# Side-chain changes in a minibinder against a DUF4262 domain-containing protein

The target is a DUF4262 domain-containing protein from Betaproteobacteria.

Target sequence: MSISPEQRHENDERVKRDIEKFGCHVVGVFGKTSDEPDFAYSIGIQQTTGSPEAIVVGLSVKLGHVLIMKYLDQVQSGKIFSRGSPYHGFLEGCSVYFEPVEKEALAEYTFGCERYYRNRPFNIVQIVYPTPSGVWPWEETASAQFVRLQPMLGRLRPDRP

Starting binder sequence: MKYRRFIIRIDFDDEAESYIYVTDNGKLVITFFLKDNISFEFIFSKVKDVVIDEDNIYVTEED

Predicted starting complex, target first:
């Protein structure tokens, strides 16, 4: 294994091949400390479908991959996910939300998208999940641990009871 | 100055593709591509040292 510009190019070419073959590539990132969550995000969904990229924070990388691929399947068929509405069919026994990610938060999370898109703008939605007991991260009763596990990367509209 | 040491255990089968490189802004990136369309990615910003042996990658990062 060598550190070289060729390694960088080969990495980027593998990502391109995955996008062509699968419709996207998925990056898993492990938290560096016990206080930082694991996360997964897509590269190429926007290019393939016109719909935003997706990120899942706080679940295992494998489960995040599953959710992102379900999202890809649905947006490829023409489904549009509106912010502030719950959707079923992603996680057993609960709904999820699709919430826009603010551009300032993107700099911390999605380096692979920044490398792939370069000067082209892109958007990301966060797939937001509740606790097993149905508590959402924006709720007053959400534990500090759950809020740290799943930080909201954009503005949420909690105006509905 | 405080430093933090990370140990990345190389425990993938021989067919996994891995890459290590430095970005234009000086970040160290280590990726492991699996057989599907997924990779694992490690990014270090203030790297003081990198040592690679048969089983592990050791990264010392400025805290």
């Amino acid at each position: 294994m060598s550190i070289s510009p060729e390694q960088r190019h080969e990495n980027d070419e593998r990502v391109k091949r995955d996008i062509e073959k699968f419709g996207c590539h998925v990056v898993g990132v492990f938290g560096k400390t016990s206080d930082e969550p694991d996360f997964a995000y897509s590269i190429g969904i926007q290019q393939t479908t016109g719909s935003p990229e997706a990120i899942v924070v706080g679940l295992s990388v494998k489960l995040g991959h599953v959710l992102i691929m379900k999202y890809l399947d649905q947006v490829q068929s023409g489904k549009i996910f509106s912010r502030g509405s719950p959707y079923h069919g992603f996680l057993e026994g609960c709904s999820v939300y699709f919430e826009p990610v603010e551009k300032e938060a993107l700099a911390e999370y999605t380096f692979g998208c920044e490398r792939y898109y370069r000067n082209r703008p892109f958007n990301i939605v966060q797939i937001v999940y509740p606790t097993p007991s149905g508590v959402w991260p924006w709720e007053e009763t959400a534990s500090a641990q759950f809020v740290r596990l799943q930080p909201m990367l954009g503005r949420l509209r909690p105006d509905r009871p | 100055m405080k430093y933090r040491r990370f140990i990345i255990r190389i425990d993938f089968d021989d067919e996994a593709e891995s890459y290590i490189y430095v970005t234009d802004n000086g970040k160290l990136v280590i990726t492991f591509f699996l057989k599907d369309n997924i990779s694992f990615e490690f990014i270090f910003s203030k790297v003081k040292d990198v040592v690679i042996d048969e089983d592990n990658i050791y990264v010392t990062e400025e805290d």

All structures and outcomes here reflect a computational prediction of the interface, not a laboratory measurement.

## 1. Phe6Tyr and Ile52Val

The starting binder is the first reference, the design against which changes are judged. Phe6Tyr alters a ring resting against target Lys32, and Ile52Val shortens a side chain grazing target Met1. The variant ranks about the same, and the reference stays. Tyr6 keeps the lysine contact and Val52 sits against Met1, suggesting that both sites tolerate close substitutes.

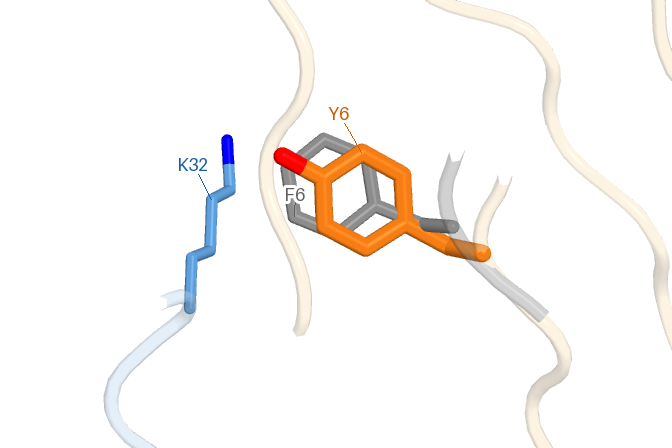
Phe6Tyr beside target Lys32, with the old side chain gray, the new one orange and the target blue. The close-ups each come from a single predicted structure, whose polar contacts are dashed; some don't hold up in repeat predictions, and the text doesn't count them.

## 2. Tyr19His and Ile38Ser

Tyr19His replaces a ring lying along target Gln7, Glu10 and Asn11, while Ile38Ser removes a hydrophobic group from target Val26 and His65. The modelled interface deteriorates. His19 retains its neighbors, hydrogen-bonding to the Gln7 backbone, but Ser38 no longer reaches His65. Reduced nonpolar packing is a plausible cause, though either change could contribute.

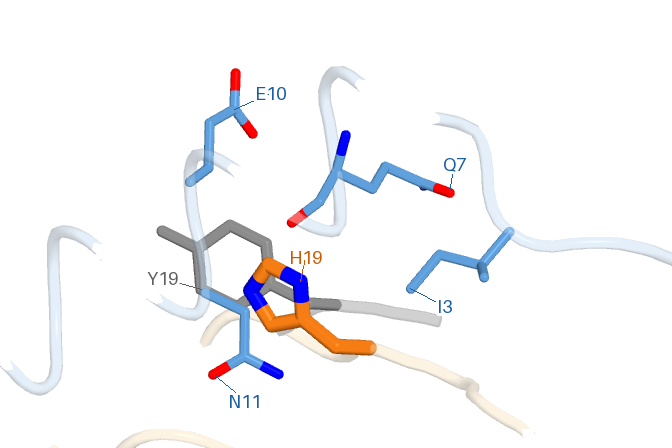
Tyr19His with target Ile3, Gln7, Glu10 and Asn11.

## 3. Leu34Val and Phe44Leu

Leu34Val alters a loop residue whose backbone bonds to target Arg14, and Phe44Leu takes a ring away from target Lys32. Predicted affinity is far lower. The binder cannot be placed reliably, so no new contacts can be read. Branching near the backbone may strain the loop, or the lysine may need an aromatic partner.

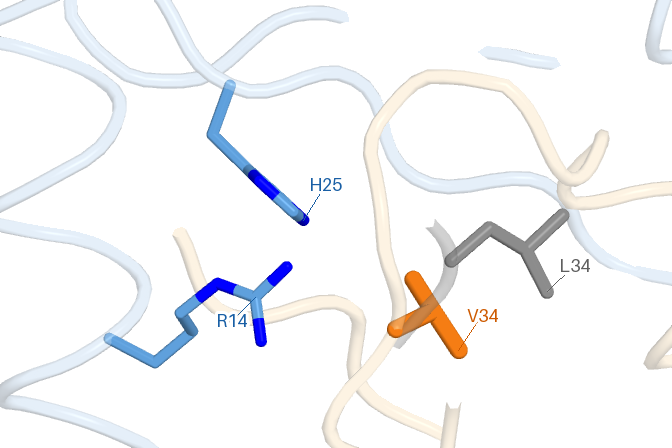
Leu34Val overlaid on the reference pose, near target Arg14 and His25.

## 4. Arg4Lys and Tyr21Trp

Arg4Lys affects a marginal contact with target Thr33, and Tyr21Trp enlarges a ring set among target Gln7, Arg8, Asn11 and Arg115. The ranking hardly moves, and neither change is kept. Trp21 leans on target Phe111 and Arg115, while nearby binder residues lose their bonds to Gln7 and Arg8. New packing may offset the lost polar contacts.

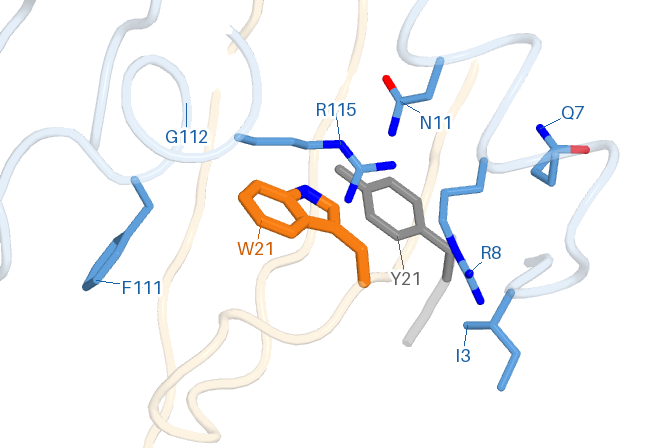
Tyr21Trp among target residues including Arg8, Asn11, Phe111 and Arg115.

## 5. Phe6Asn and Ile20Val

Phe6Asn removes a ring beside target Lys32, and Ile20Val trims a residue touching target Met1 and Ile3. This design is predicted to bind worse. Val20 preserves the old contacts, whereas Asn6 scarcely reaches the lysine. Since tyrosine is tolerated, position 6 probably benefits from a broad surface against the lysine's hydrocarbon chain.

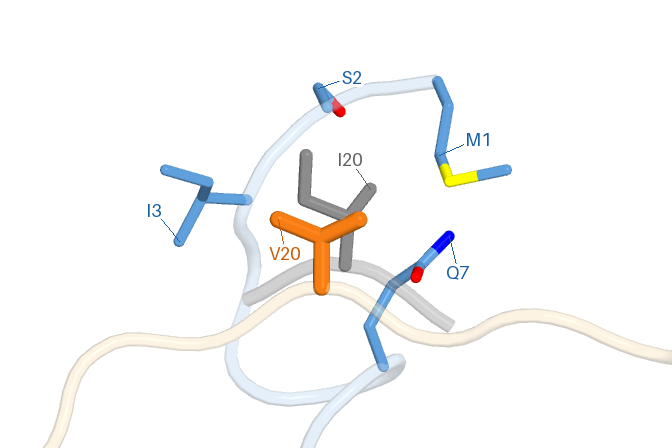
Ile20Val with target Met1, Ser2, Ile3 and Gln7.

## 6. Ser39Pro and Ile43Lys

Ser39Pro and Ile43Lys both fall in the binder's fourth strand. Ser39 hydrogen-bonds to target His25 and pairs with the backbone of target Val26 and Gly28; Ile43 touches target Phe111 and bonds through its backbone to Lys32. The variant ranks far worse, with no dependable binding geometry. Proline lacks the amide hydrogen used in strand pairing, a likely cause, although a charge beside Phe111 may also hurt.

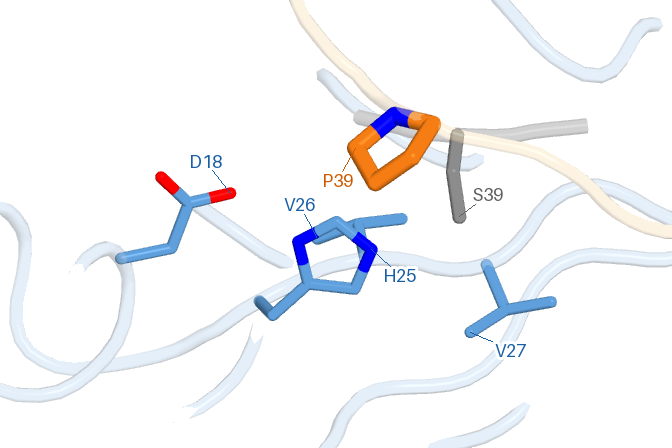
Ser39Pro overlaid on the reference pose, near target Asp18, His25, Val26 and Val27.

## 7. Ser18Thr and Tyr19Lys

Ser18Thr modifies a residue brushing target Met1 and Gln7, and Tyr19Lys replaces the ring on target Gln7, Glu10 and Asn11. The pair is predicted to diminish binding. Lys19 forms a salt bridge with Glu10 but leaves Gln7, and binder Asp24 loses its bridge to target Arg8. An exposed charge pair may be poor compensation for tyrosine's coverage of this helix.

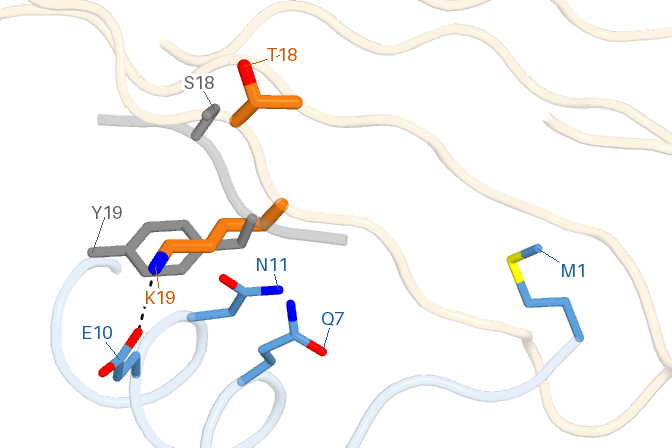
Tyr19Lys and Ser18Thr with target Met1, Gln7, Glu10 and Asn11.

## 8. Arg4Lys and Ile52Val

Arg4Lys and Ile52Val now come together, at residues that only skim target Thr33 and Met1, respectively. Predicted binding is essentially unchanged, and the reference stands. Neither new side chain holds a consistent target contact, as expected of peripheral positions.

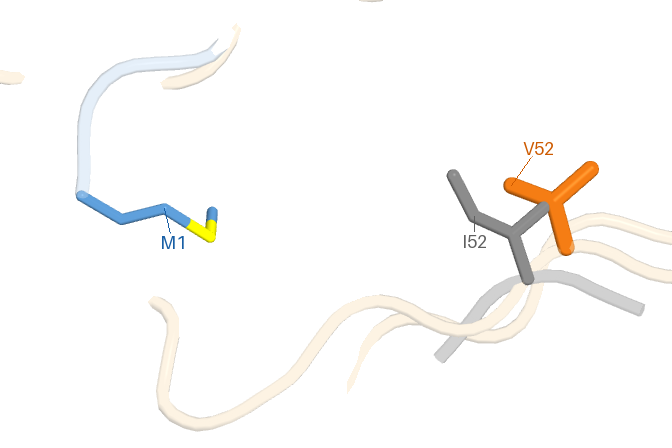
Ile52Val near target Met1.

## 9. Phe6Tyr and Glu41Gln

Phe6Tyr, beside target Lys32, is paired with Glu41Gln. Binder Glu41 touches target Val27, pairs with the Gly28 backbone and hydrogen-bonds to target Tyr41. The variant ranks level with the reference and is not kept. Gln41 loses the tyrosine bond but adds a backbone bond to target Phe30, possibly an even trade.

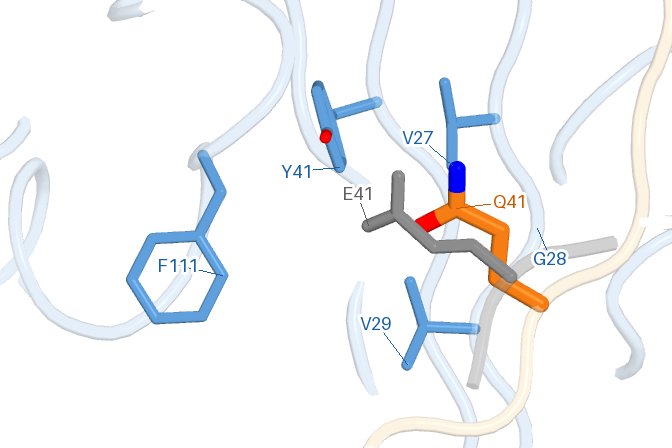
Glu41Gln with target Val27, Gly28, Val29, Tyr41 and Phe111.

## 10. Asp24Gln and Phe40Met

Asp24Gln neutralizes the salt-bridge partner of target Arg8, and Phe40Met replaces a ring seated on target Gly28, Phe30 and Val61. The modelled interface deteriorates sharply, leaving the binder's placement uncertain. Losing the charge, exchanging a rigid ring for a flexible chain, or both could be responsible.

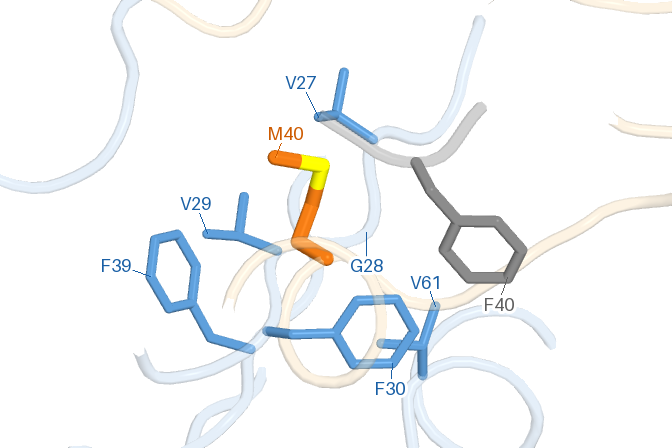
Phe40Met overlaid on the reference pose, near target residues including Gly28, Phe30 and Val61.

## 11. Val22Trp and Ser39Leu

Val22Trp enlarges a residue whose backbone bonds to target Arg8, and Ser39Leu replaces the paired-strand serine bonded to target His25. The design is predicted to bind far worse, and no trustworthy complex emerges. Both replacements of Ser39 accompany large losses, suggesting a need for a small polar residue, though neither is tested alone.

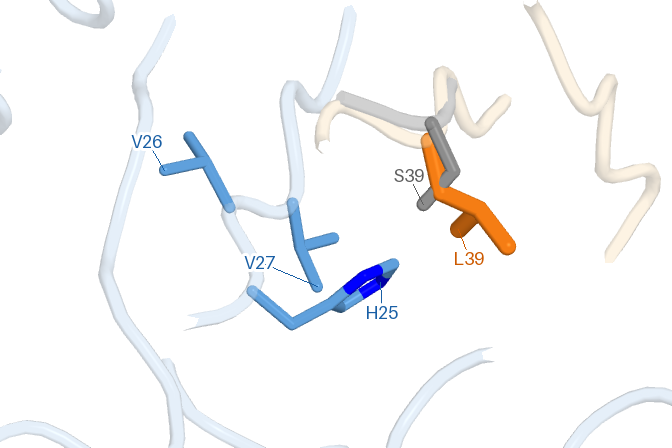
Ser39Leu with target His25, Val26 and Val27.

## 12. Arg9Pro and Ile38Val

Arg9Pro changes a first-strand residue with no lasting target contact, and Ile38Val shortens the side chain on target Val26 and His65. The modelled interface improves, making this variant the reference. Val38 stays against His65, and Pro9 remains off the target. Binder Phe12 now meets target Phe30, and binder Tyr19 reaches target Arg14. Proline may reposition the loop that follows it, but its effect is not separated from valine's.

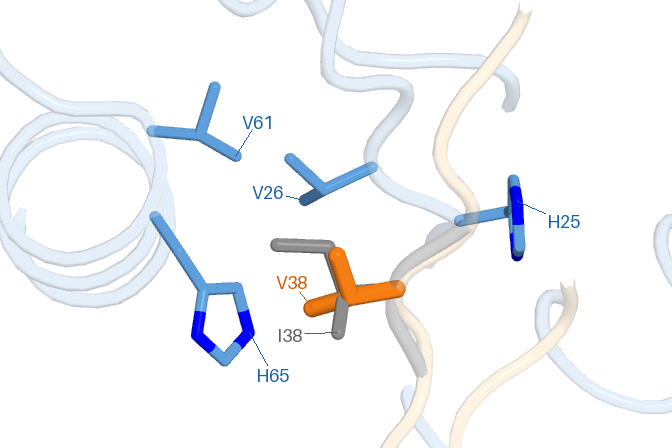
Ile38Val with target His25, Val26, Val61 and His65.

## 13. Phe40Tyr and Glu61Lys

Phe40Tyr adds a hydroxyl to the ring on target Gly28, Phe30 and Val61, while Glu61Lys reverses the charge paired with target Lys32. Predicted affinity is lower. Tyr40 loses Gly28, and the salt bridge disappears. The missing charge pair or a hydroxyl in a nonpolar patch could each explain the decline.

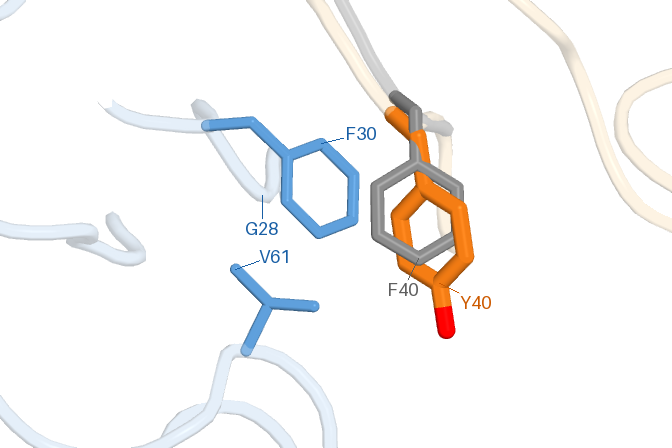
Phe40Tyr with target Gly28, Phe30 and Val61.

## 14. Thr23Asn and Glu41Gln

Thr23Asn alters a residue against target Phe111, and Glu41Gln again neutralizes the one contacting target Val27, Gly28 and Tyr41. Together they are predicted to boost binding, and both enter the reference. Gln41 adds the backbone bond to target Phe30. Asn23 has only faint contacts, but binder Asp24 gains a salt bridge to target Arg115, and binder Asn25 and Lys27 settle against Phe111. Because Glu41Gln brings no net gain in step 9, this rearrangement around the loop is the likelier explanation.

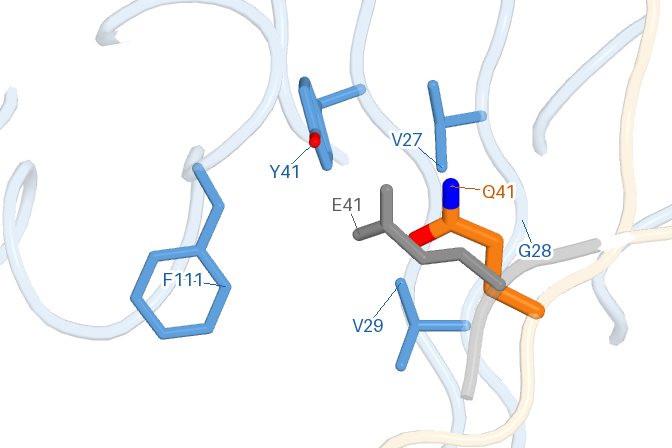
Glu41Gln beside target Val27, Gly28, Val29, Tyr41 and Phe111.

## 15. Ala16Val and Val50Tyr

Ala16Val changes a loop residue without a stable target partner, and Val50Tyr enlarges one that just reaches target Ile3. The ranking holds steady, so the reference is retained. Tyr50 lies against target Met1 and bonds to its backbone, while binder Tyr19 loses contacts along the target helix. These shifts may cancel.

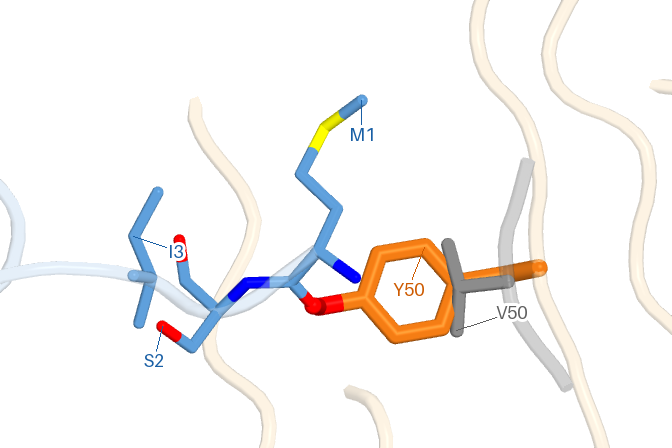
Val50Tyr with target Met1, Ser2 and Ile3.

## 16. Tyr21Phe and Phe33Trp

Tyr21Phe removes the hydroxyl from a residue touching target Arg8 and bonded to Asn11. Phe33Trp enlarges the ring on target Asn11, Arg14, Val15 and His25. The variant ranks worse. Trp33 keeps those neighbors, but Phe21 only grazes target Ile3, and binder Tyr19 loses helix contacts. Unlike Trp21 in step 4, Phe21 finds little substitute packing, which may matter, as may the bulk of Trp33.

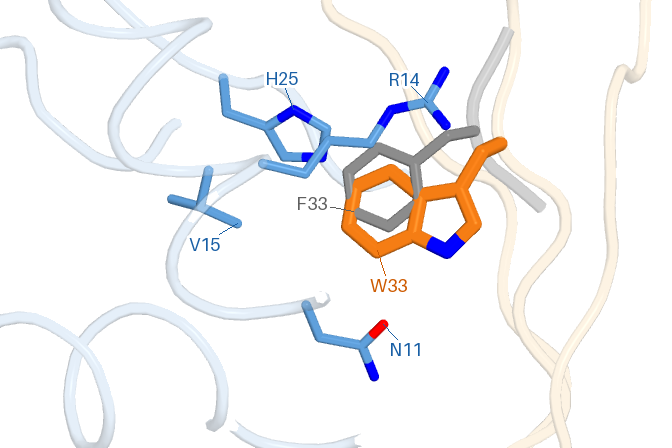
Phe33Trp with target Asn11, Arg14, Val15 and His25.

## 17. Val38Ile and Gln41Glu

Val38Ile and Gln41Glu restore starting residues, the first against target Val26 and His65, the second along target Val27, Gly28 and Phe30. Predicted affinity is about the same, and the reference stays. All these contacts persist, including the Phe30 backbone bond. This suggests that the earlier gains owe more to Pro9 and Asn23, although opposing effects of the two reversions cannot be excluded.

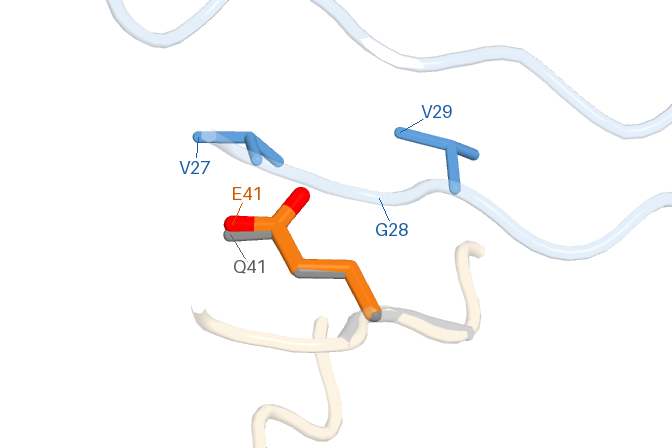
Gln41Glu with target Val27, Gly28 and Val29.

## 18. Asn25Asp and Asn37Gln

Asn25Asp places a charge beside target Phe111. Asn37Gln lengthens a loop residue nestled against target Asp18, Phe22 and Met69, with hydrogen bonds to target His65 and the Cys24 backbone. The design is predicted to bind worse. Gln37 keeps its own backbone bonds but loses those two, and Asp25 approaches the like charge of target Glu114. A misplaced amide and repulsion are both plausible causes.

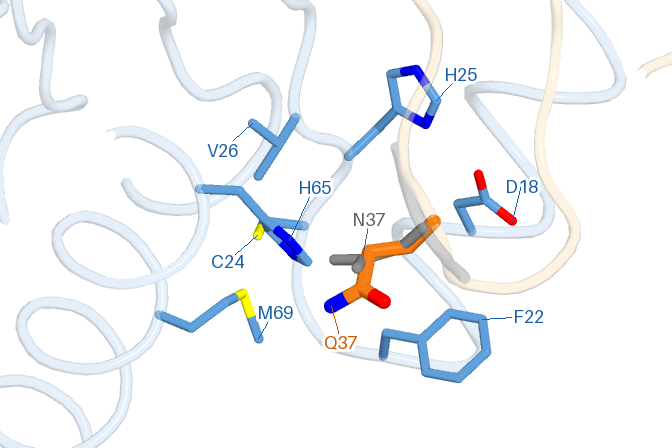
Asn37Gln among target residues including Asp18, Phe22, Cys24, His65 and Met69.

## The resulting design and what the target favors

The best design comes from step 14. It carries Arg9Pro, Thr23Asn, Ile38Val and Glu41Gln, and ranks better than the start.

Final binder sequence: MKYRRFIIPIDFDDEAESYIYVNDNGKLVITFFLKDNVSFQFIFSKVKDVVIDEDNIYVTEED

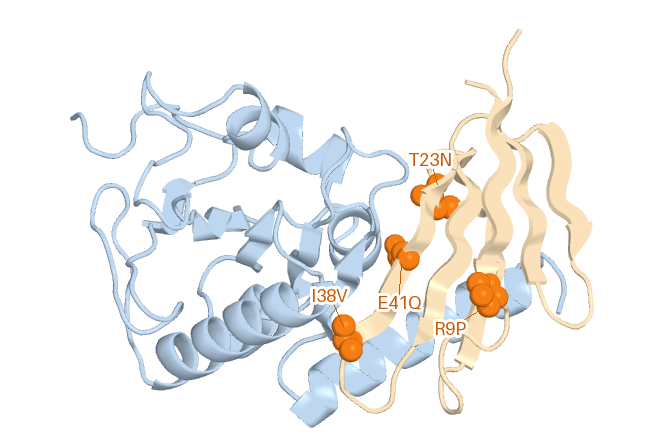
The final complex, with the target pale blue, the binder pale orange and the changed side chains as orange spheres.

The predictions favor a binder whose residues 37 to 41 pair with the target backbone from Val26 to Phe30. Along this stretch they favor asparagine's short amide at 37, valine or isoleucine at 38, a small polar serine at 39 and phenylalanine at 40, while 41 accepts glutamate or glutamine. Against the target's first helix, they favor binder aromatics Tyr19, Tyr21 and Phe33, with tryptophan tolerated at 21. Binder Asp24 complements target Arg8 and Arg115, and binder Glu61, with rings at 6 and 44, surrounds target Lys32. Binder Pro9 and Asn23 appear to help indirectly.

Because the changes come in pairs, these preferences are inferences. The predictions argue against proline or bulk at binder position 39, shrinking the interface rings, removing the acids that face target basic residues, and adding negative charge near target Glu114.